RuvC is a crossover junction endodeoxyribonuclease, an enzyme that resolves Holliday junctions in DNA. The target here was the Treponema protein, and the site combined a helical surface of mixed polar and hydrophobic character with a neighboring loop between strands.

Target sequence: MTFKREAKNNADLTPQRKSSQKRRILGIDPGLASTGWGVIDEVGSRIVHIAHGVIETTNQVEHQVRLLEIYNHILNILREYKPDEASMEALYFAKNVTSGLAVAESRGVITLCLAQNAVPLSEYSPLSIKQCVVGSARAEKKHVQQYVKILLGLTQIPNPNHAADALAVAITHTMNASTVLEFCR

Starting sequence of the 70-residue minibinder: SMLYAILRKQVRTIRKQKAGELENPERYMSDKEIKILIKNLKEFIEENDDIPKKLVKQLKSVIKELEALL

Structure prediction before any mutation:
Amino acid sequence: MTFKREAKNNADLTPQRKSSQKRRILGIDPGLASTGWGVIDEVGSRIVHIAHGVIETTNQVEHQVRLLEIYNHILNILREYKPDEASMEALYFAKNVTSGLAVAESRGVITLCLAQNAVPLSEYSPLSIKQCVVGSARAEKKHVQQYVKILLGLTQIPNPNHAADALAVAITHTMNASTVLEFCR
Amino acid sequence: SMLYAILRKQVRTIRKQKAGELENPERYMSDKEIKILIKNLKEFIEENDDIPKKLVKQLKSVIKELEALL
């Protein structure tokens, strides 16, 4: 171990310098039936895949129970992976108002969980993610997913698709270090 | 594009690793991981005929640089 991370007897052994070179980022693609999540580490110029998955809920249970399930899964992810920062796809209403409202409820539950655990949150529009990944706001979703595969060094596009989208949000966050204030338009 | 910007940064770091100038070289990229990156870039170019010509040229340059480092 060159200049030992922990045992060097001089000033270069400060834990804060080591920890400031690594950021663990949680990415979230929110939804009621399916919420994608992904965890990556940014270490220098490398982006390292840690984990990903999908939280699935069924309409066979009460609506408030579905939201509780989402909350509890996010809480477990925070406890297990201890991300430094979170990133989430911003909500843009599609033509289907009903699905937009359900997504908004899931976003609220996730945001509350992050706030209770003091995890800073940044949001990115779908257009911003596409512009970041492919250089075109009109890029197809398959191009974003292929970018995720490239940058994380994966042999297959992450499955299920919501998880790949969540990883894309996390990757976008590594490129946009600026804090996005929740109160700014 | 930001994809290209990230890849340029990665190539620079791999060069430092190969030159023994990285503080923790075992934590960056193995030759196996570099080969996966090259394969993924080649597949992306081959599978997508609608990406900008400038980006294709940039990605091919990255591939060539990575191959030279192996």
């Amino acid at each position: 171990m060159t200049f030992k991370r922990e045992a060097k007897n001089n000033a270069d052994l400060t834990p804060q310098r080591k920890s400031s070179q690594k950021r663990r980022i949680l990415g979230i693609d929110p939804g009621l039936a399916s919420t994608g999540w992904g965890v990556i580490d940014e270490v220098g110029s490398r982006i390292v895949h840690i984990a990903h998955g999908v939280i699935e809920t069924t309409n066979q249970v009460e609506h408030q129970v579905r939201l509780l399930e989402i909350y509890n899964h996010i809480l477990n992810i925070l406890r297990e992976y201890k991300p430094d920062e979170a990133s989430m796809e911003a909500l843009y209403f599609a033509k289907n108002v009903t699905s937009g409202l359900a997504v908004a409820e899931s976003r609220g539950v996730i945001t509350l969980c992050l706030a209770q655990n003091a995890v800073p949150l940044s949001e990115y529009s779908p257009l911003s993610i596409k512009q970041c990944v492919v250089g075109s706001a009109r890029a197809e979703k398959k191009h974003v997913q292929q970018y995720v595969k490239i940058l994380l060094g994966l042999t297959q596009i992450p499955n299920p698709n919501h998880a790949a989208d969540a990883l894309a949000v996390a990757i976008t966050h590594t490129m946009n270090a600026s804090t996005v204030l929740e109160f700014c338009r | 594009s930001m994809l290209y910007a990230i890849l340029r940064k990665q190539v620079r770091t791999i060069r430092k690793q190969k030159a023994g100038e990285l503080e923790n070289p075992e934590r960056y990229m193995s030759d196996k991981e570099i080969k996966i990156l090259i394969k993924n870039l080649k597949e992306f170019i081959e599978e997508n005929d609608d990406i900008p010509k400038k980006l294709v040229k940039q990605l091919k340059s990255v591939i060539k640089e990575l191959e030279a480092l192996l």

All structures and binding effects described here were inferred by computation, not observed in experiments. Each step was made on the best design so far, called the reference, and compared with it.

## Step 1: Asn40 to Glu

Asn40, in the binder's second helix, hydrogen-bonded to the backbone of target Lys149 and Leu154 and lay against Lys149 and Ile150. Substitution with Glu brought a large loss of predicted affinity, and Asn was retained. The variant could not be placed reliably on the target. A likely cause was that a carboxylate, unlike an amide, cannot donate hydrogen bonds to backbone carbonyls.

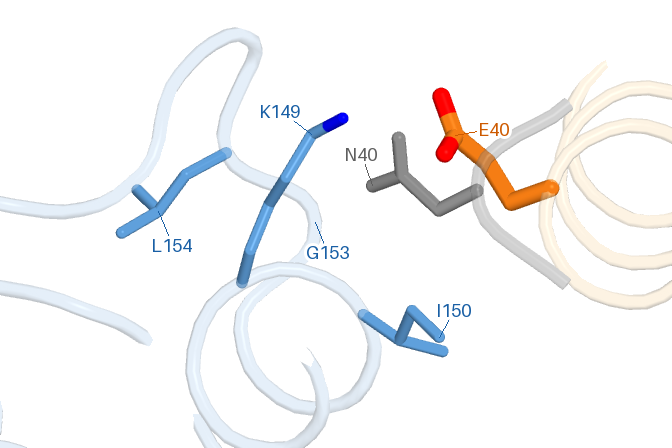
Binder Asn40 (gray) to Glu (orange), with target Lys149, Ile150, Gly153 and Leu154 in blue. Each close-up shows one of several predicted models, with close polar atoms joined by dashes; some don't hold up in repeat predictions, and the text doesn't count them.

## Step 2: Glu43 to Ala

Glu43, one turn farther along that helix, formed a salt bridge with target Lys149. Its replacement by Ala was predicted to be affinity-reducing and was dropped. Ala43 had no lasting target contact, and the binder shifted. Binder Leu3 gained contact with target Ile150, but this apparently did not repay the lost charge pair.

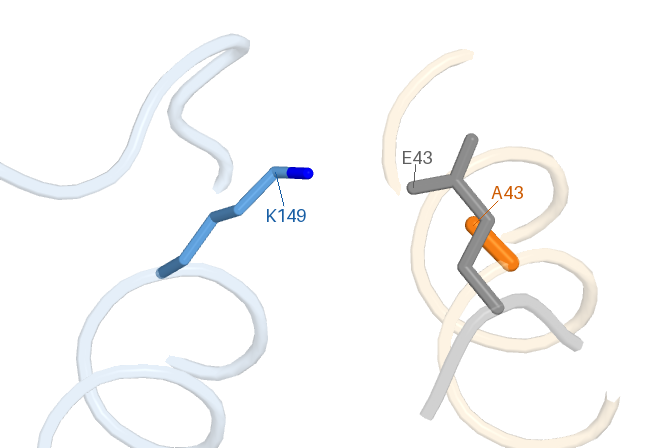
Glu43 to Ala, beside target Lys149.

## Step 3: Met2 to Thr, Asn24 to Ser, Met29 to Phe

Met2, in the binder's first helix, rested on target Cys132 and Met175. In the loop after that helix, Asn24 had no regular partner and Met29 lay against target Arg46. Introducing Thr2, Ser24 and Phe29 together improved predicted binding, and this design became the reference.

Thr2 only grazed target Gln131 and Cys132, Ser24 remained free, and Phe29 kept the Arg46 contact. Binder Arg27 gained contact with target Val43, while a few other contacts lapsed. An aromatic ring can associate favorably with arginine, but no single substitution could be credited.

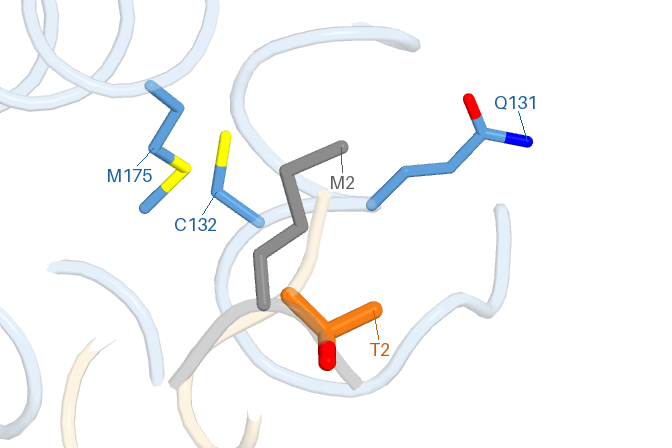
Met2 to Thr, with target Gln131, Cys132 and Met175.

## Step 4: Gln10 to Leu

Gln10, in the first helix, touched target Ser45 and hydrogen-bonded to its backbone. The Leu variant showed reduced binding in the model and was set aside. Leu10 merely brushed target Ser45 and Arg46, suggesting that this loop offered a hydrogen-bond partner but little surface for a hydrocarbon side chain.

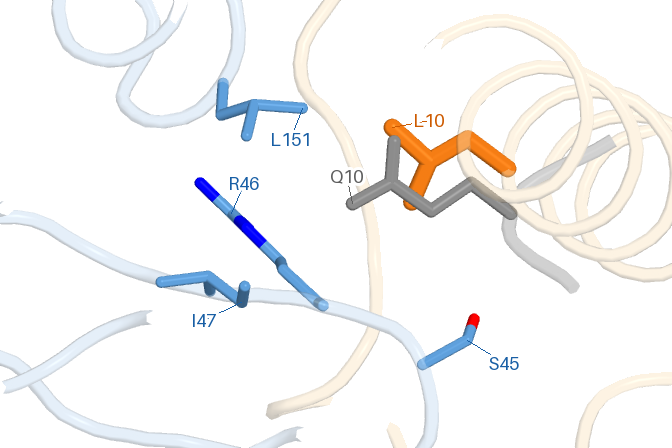
Gln10 to Leu, with target Ser45, Arg46, Ile47 and Leu151.

## Step 5: Arg27 to Glu

Arg27, in the binder's loop, lay against target Val43 and Gly44. Reversing its charge with Glu raised predicted affinity, giving a new reference. Glu27 kept the same partners, and binder Asn40 lost its hydrogen bond to target Lys149, so the contacts did not explain the gain. Relief of repulsion from nearby target Arg46 was one possibility.

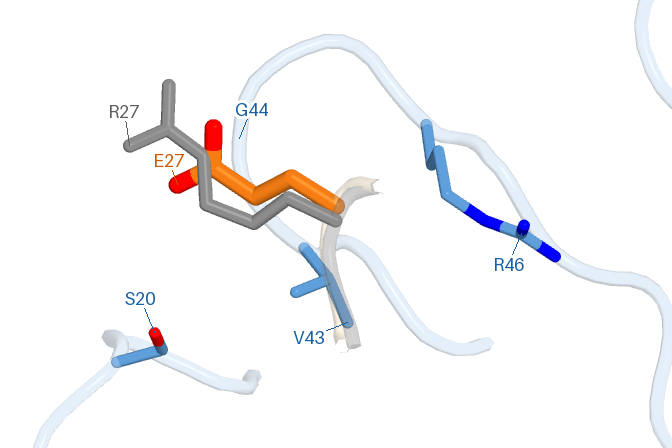
Arg27 to Glu, with target Ser20, Val43, Gly44 and Arg46.

## Step 6: Ser1 to Thr, Lys9 to Glu, Phe29 to Asn

The binder's terminal Ser1 had no settled contact, Lys9 in the first helix touched target Ser45, and Phe29 leaned on target Arg46. The triple substitution led to a large predicted affinity loss, and the reference stood.

The binder moved, with Thr1 reaching target Cys184, Glu9 scarcely meeting Ser45, and Asn29 hydrogen-bonding to Arg46. Binder Gln10 lost its hold on Ser45. That loss and the removal of the aromatic ring may have outweighed the new contacts, although the effects could not be separated.

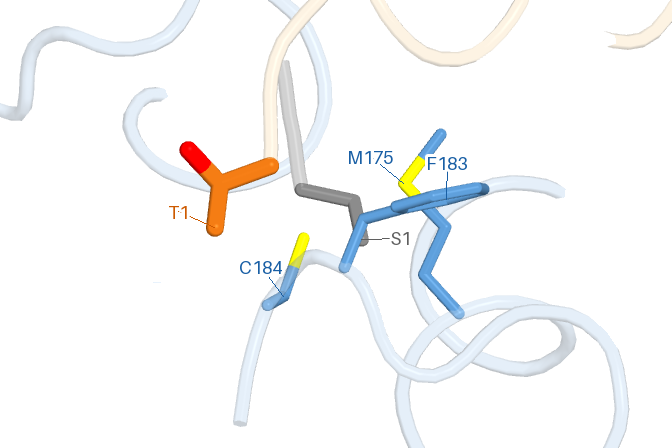
Ser1 to Thr, with target Met175, Phe183 and Cys184.

## Step 7: Ile36 to Met

Ile36, in the second helix, sat against target Gly153. Substitution with Met was computed to be roughly affinity-neutral, so Ile stayed. Met36 covered Gly153 and extended to target Thr155, and binder Asn40 regained its bond to target Lys149. Either hydrophobic side chain appeared adequate here.

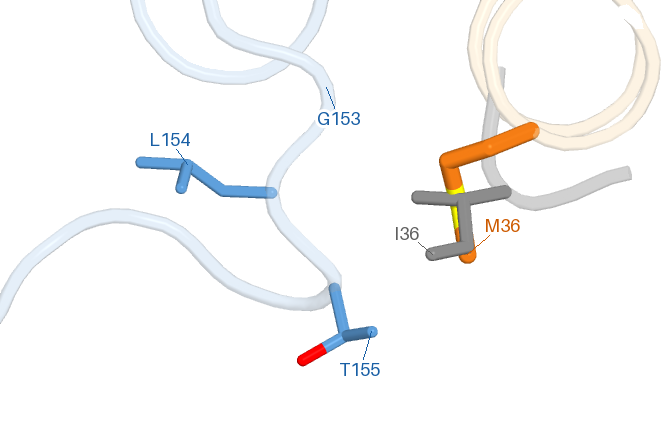
Ile36 to Met, with target Gly153, Leu154 and Thr155.

## Step 8: Ile36 to Glu

The same Ile36, resting on target Gly153, was next exchanged for a charged residue. Introducing Glu produced a decline in predicted binding, and it was not kept. Glu36 still touched Gly153, and the Asn40 bond returned as it had with Met. The difference probably lay in the cost of partly stripping water from a carboxylate that gained no charged partner.

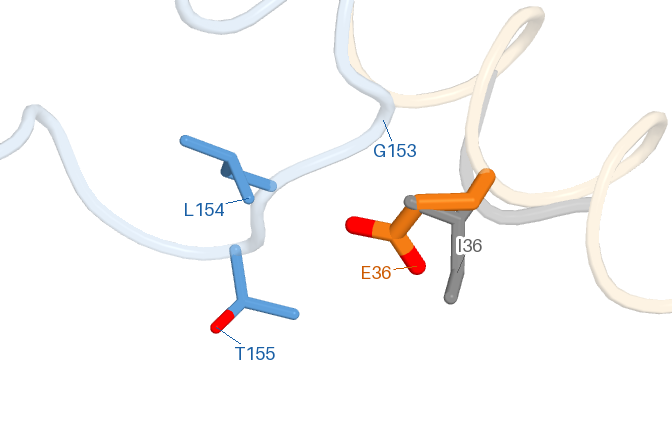
Ile36 to Glu, with target Gly153, Leu154 and Thr155.

## Step 9: Ser1 to Gly

Ser1, at the binder's amino terminus, made no persistent target contact. The Gly variant showed essentially unchanged predicted binding and did not replace the reference. Gly1 skimmed target Gln131, Cys132, Val133 and Met175, consistent with a mobile end that contributed little.

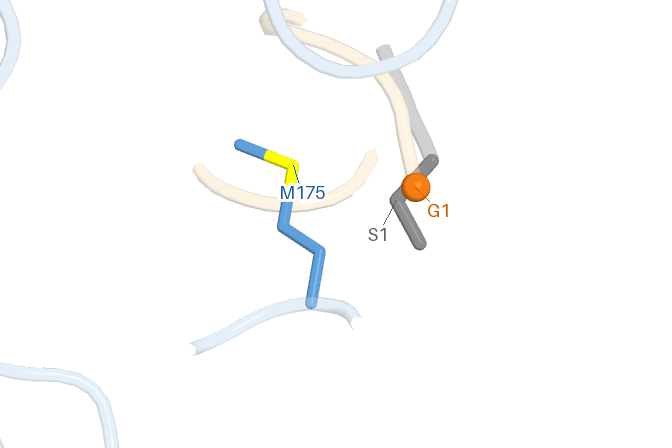
Ser1 to Gly, near target Met175.

## Step 10: Phe44 to Tyr

Phe44, in the second helix, nestled against target Gln146, Tyr147 and Ile150. Changing it to Tyr raised the modelled affinity, and the variant became the reference.

Tyr44 preserved those contacts while adding packing and a hydrogen bond with target His143. Binder Asn40 recovered its bond to target Lys149, and binder Asn48 exchanged a hydrogen bond to Gln146 for contact with His143. The likely advantage was that the hydroxyl reached a polar partner without sacrificing the fit of the ring.

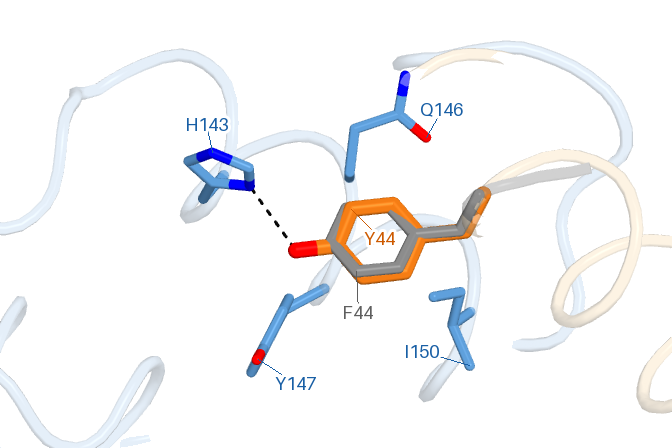
Phe44 to Tyr, with target His143, Gln146, Tyr147 and Ile150.

## Step 11: Ser24 to Ala

Ser24, in the binder's loop, made only glancing contact with target Gln21. With Ala in its place, predicted affinity was near parity, and Ser was retained. Ala24 rested on target Ser19 instead, and the hydroxyl seemed dispensable at this edge of the interface.

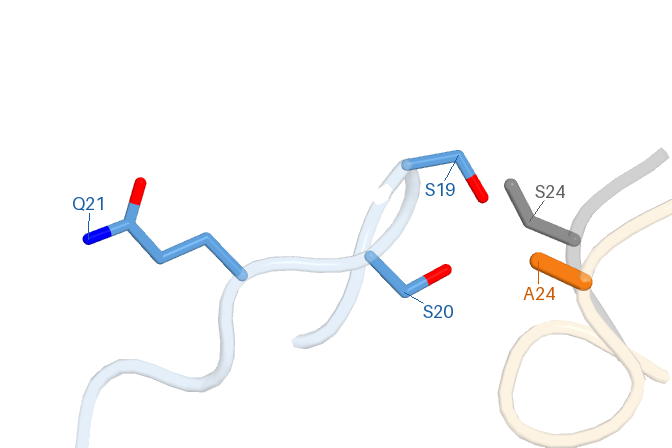
Ser24 to Ala, with target Ser19, Ser20 and Gln21.

## Step 12: Thr13 to Arg, Glu27 to Asp, Tyr28 to Ile

Thr13, in the first helix, hydrogen-bonded to target Ser45. In the loop, Glu27 touched target Val43 and Gly44, and the backbone of Tyr28 bonded to target Arg46. The combination of Arg13, Asp27 and Ile28 was predicted to be strongly affinity-reducing and was discarded.

Arg13 hardly reached Ser45, whereas Asp27 now hydrogen-bonded to it and lay against Arg46. Ile28 preserved the backbone bond. Binder Lys9 and Gln10 both lost Ser45, so the substitutions may jointly have loosened the first helix from the target loop.

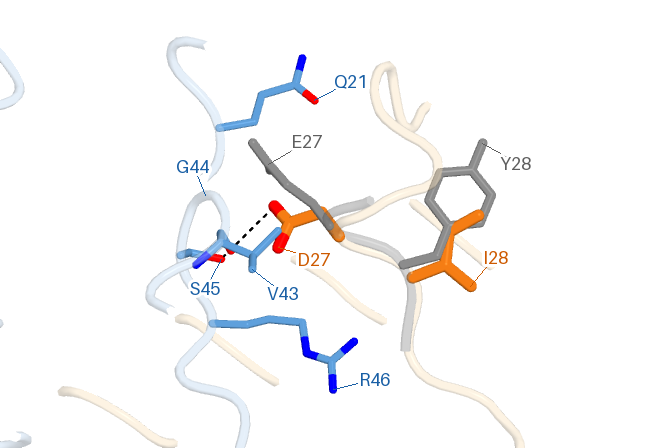
Glu27 to Asp and Tyr28 to Ile, with target Val43, Gly44, Ser45 and Arg46.

## Step 13: Asp50 to Pro

Asp50, in the loop after the second helix, formed a salt bridge with target Lys142 and a hydrogen bond with His143, while lying near the like-charged Glu140. Introducing Pro gave a decline in computed binding, so Asp remained. Pro50 had no stable target contact. The lost attractions probably outweighed any relief of repulsion, and proline may also have constrained the loop.

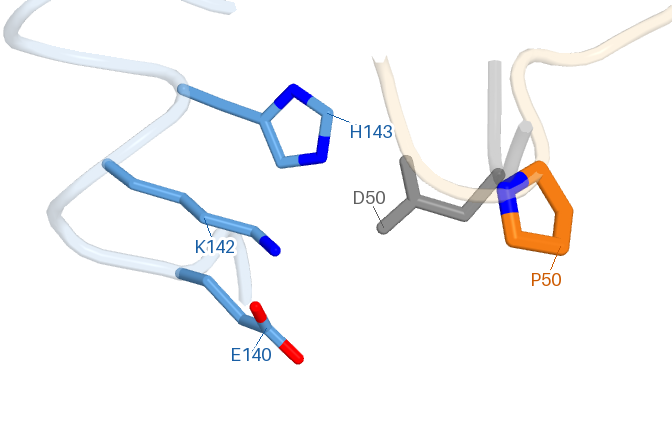
Asp50 to Pro, with target Glu140, Lys142 and His143.

## Step 14: Glu33 to Ser

Glu33, in the second helix, formed a salt bridge with target Arg46. The Ser variant showed about the same predicted binding, leaving the reference unchanged. Ser33 no longer engaged the target. The bridge apparently had little net value, as can happen when water solvates the separated charges well.

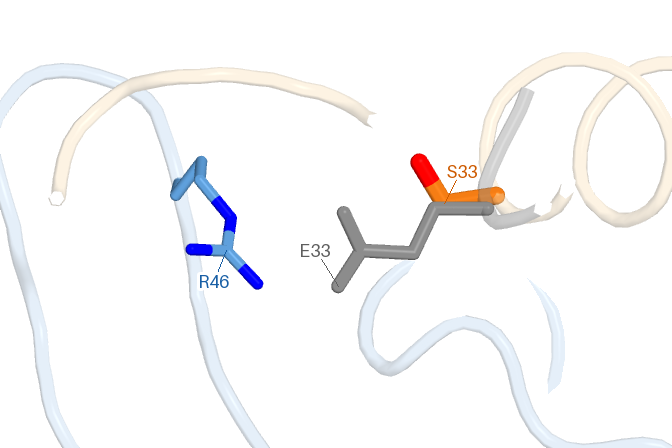
Glu33 to Ser, beside target Arg46.

## Step 15: Glu27 to Asp, Phe29 to Val, Glu33 to Met

Binder Glu27 contacted target Val43 and Gly44, while Phe29 and Glu33 both engaged target Arg46. Replacing them with Asp, Val and Met, respectively, lowered predicted affinity sharply, and none was carried forward.

Asp27 hydrogen-bonded to the backbone of target Ser45, Val29 stayed on Arg46, and Met33 met target Gly153. In the binder's first helix, Thr2, Ile6 and Gln10 lost interactions with target Cys132, Met175 and Ser45, respectively. Since the salt bridge had been dispensable, the shortened loop side chains were the likelier cause, though neither was tested alone.

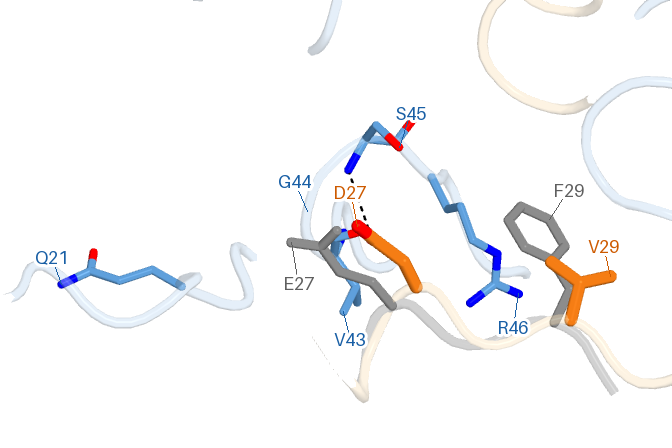
Glu27 to Asp and Phe29 to Val, with target Val43, Gly44, Ser45 and Arg46.

## Step 16: Glu33 to Phe

Glu33, the charge partner of target Arg46, was replaced by Phe. The result was approximate parity in predicted affinity, and Glu stayed. Phe33 lay against target Leu152 and Gly153, and binder Leu37 gained contact with target Ile150. Taken with the Ser variant, this suggested a position tolerant of very different side chains.

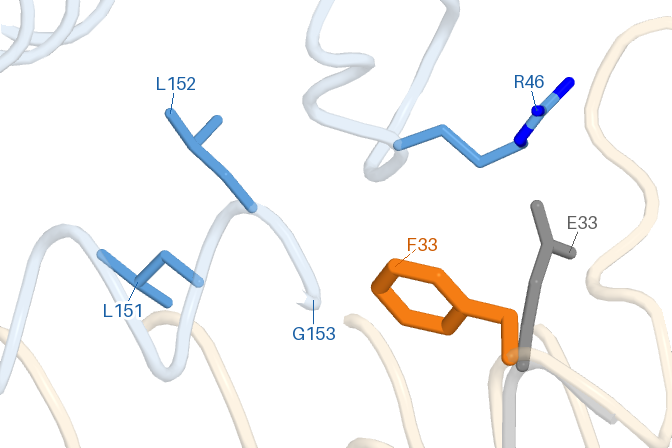
Glu33 to Phe, with target Arg46, Leu151, Leu152 and Gly153.

## Step 17: Glu27 to Ser, Glu47 to Lys, Asn48 to Asp

Glu27 rested on target Val43 and Gly44. At the end of the second helix, Glu47 grazed target Gln146, and the adjacent Asn48 touched target His143. Together, Ser27, Lys47 and Asp48 were computed to be strongly affinity-reducing and were rejected.

Ser27 and Asp48 made only faint contacts, Lys47 made none that lasted, and binder Tyr44 lost its packing against His143. Weakening two parts of the interface at once could explain the size of the loss, but individual contributions were unresolved.

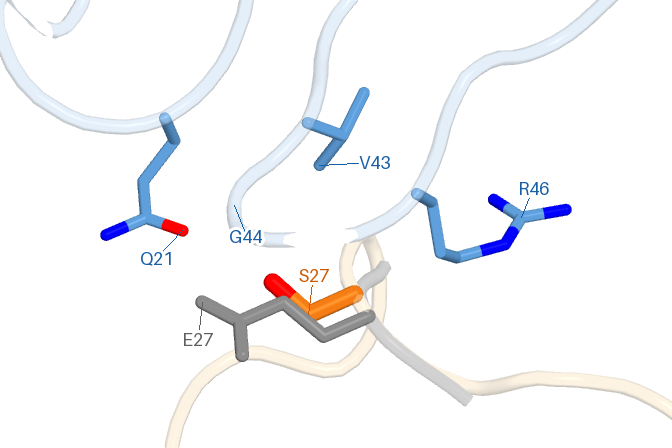
Glu27 to Ser, with target Gln21, Val43, Gly44 and Arg46.

## Step 18: Ile51 to Glu

Ile51, in the loop after the second helix, lightly touched target His143. The Glu variant showed reduced predicted binding and was not adopted. Glu51 only brushed target His143 and Tyr147. Binder Glu47 gained a hydrogen bond to target Gln146, but His143 lost its bond with binder Tyr44 and its contact with Asn48. The new charge therefore seemed to act by disturbing its neighbors.

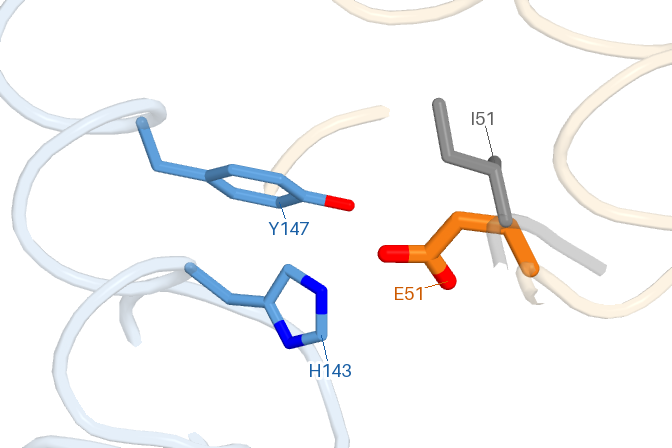
Ile51 to Glu, with target His143 and Tyr147.

## The resulting design

The best design was the reference established in step 10, and its predicted binding was far better than that of the start. It carried Met2 to Thr, Asn24 to Ser, Arg27 to Glu, Met29 to Phe and Phe44 to Tyr. In its confidently modelled interface, Thr2 hydrogen-bonded to the backbone of target Cys132.

Final sequence: STLYAILRKQVRTIRKQKAGELESPEEYFSDKEIKILIKNLKEYIEENDDIPKKLVKQLKSVIKELEALL

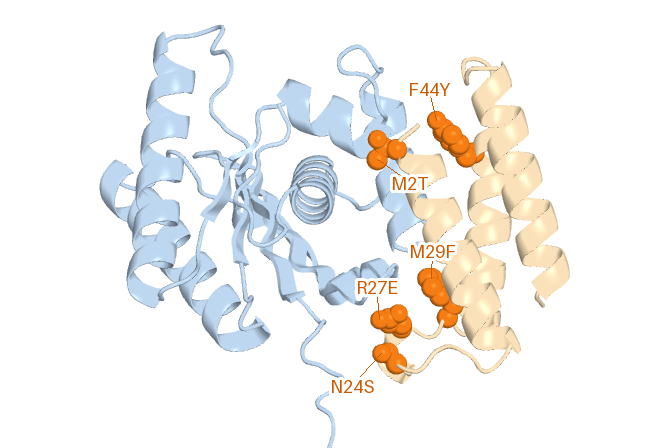
The final complex, with the target in pale blue, the binder in pale orange and the side chains that differ from the start as orange spheres.

## What the target favored

On the target's helical surface, the predictions favored hydrophobic packing bordered by well-matched polar groups. Binder Leu3, Ile6 and Leu41 together covered target Tyr147, Ile150, Leu151 and Met175, although they were never varied. Around them, the preferred binder residues were an amide at position 40 for the target backbone, Tyr at 44 for both packing and a bond to target His143, acids at 43 and 50 for target Lys149 and Lys142, and a hydrophobic side chain at 36 over target Gly153.

Along target Val43 to Arg46, the predictions favored a hydrogen-bonding Gln at binder position 10 and Glu over Arg at 27. Support for binder Thr13 and Phe29 came only from combined substitutions. Binder positions 1, 24 and 33 tolerated the single changes tried.

The models argued against Glu at binder positions 36, 40 and 51, against nonpolar replacements at 10, 43 and 50, and against combined changes that shortened residue 27 or removed the ring at 29.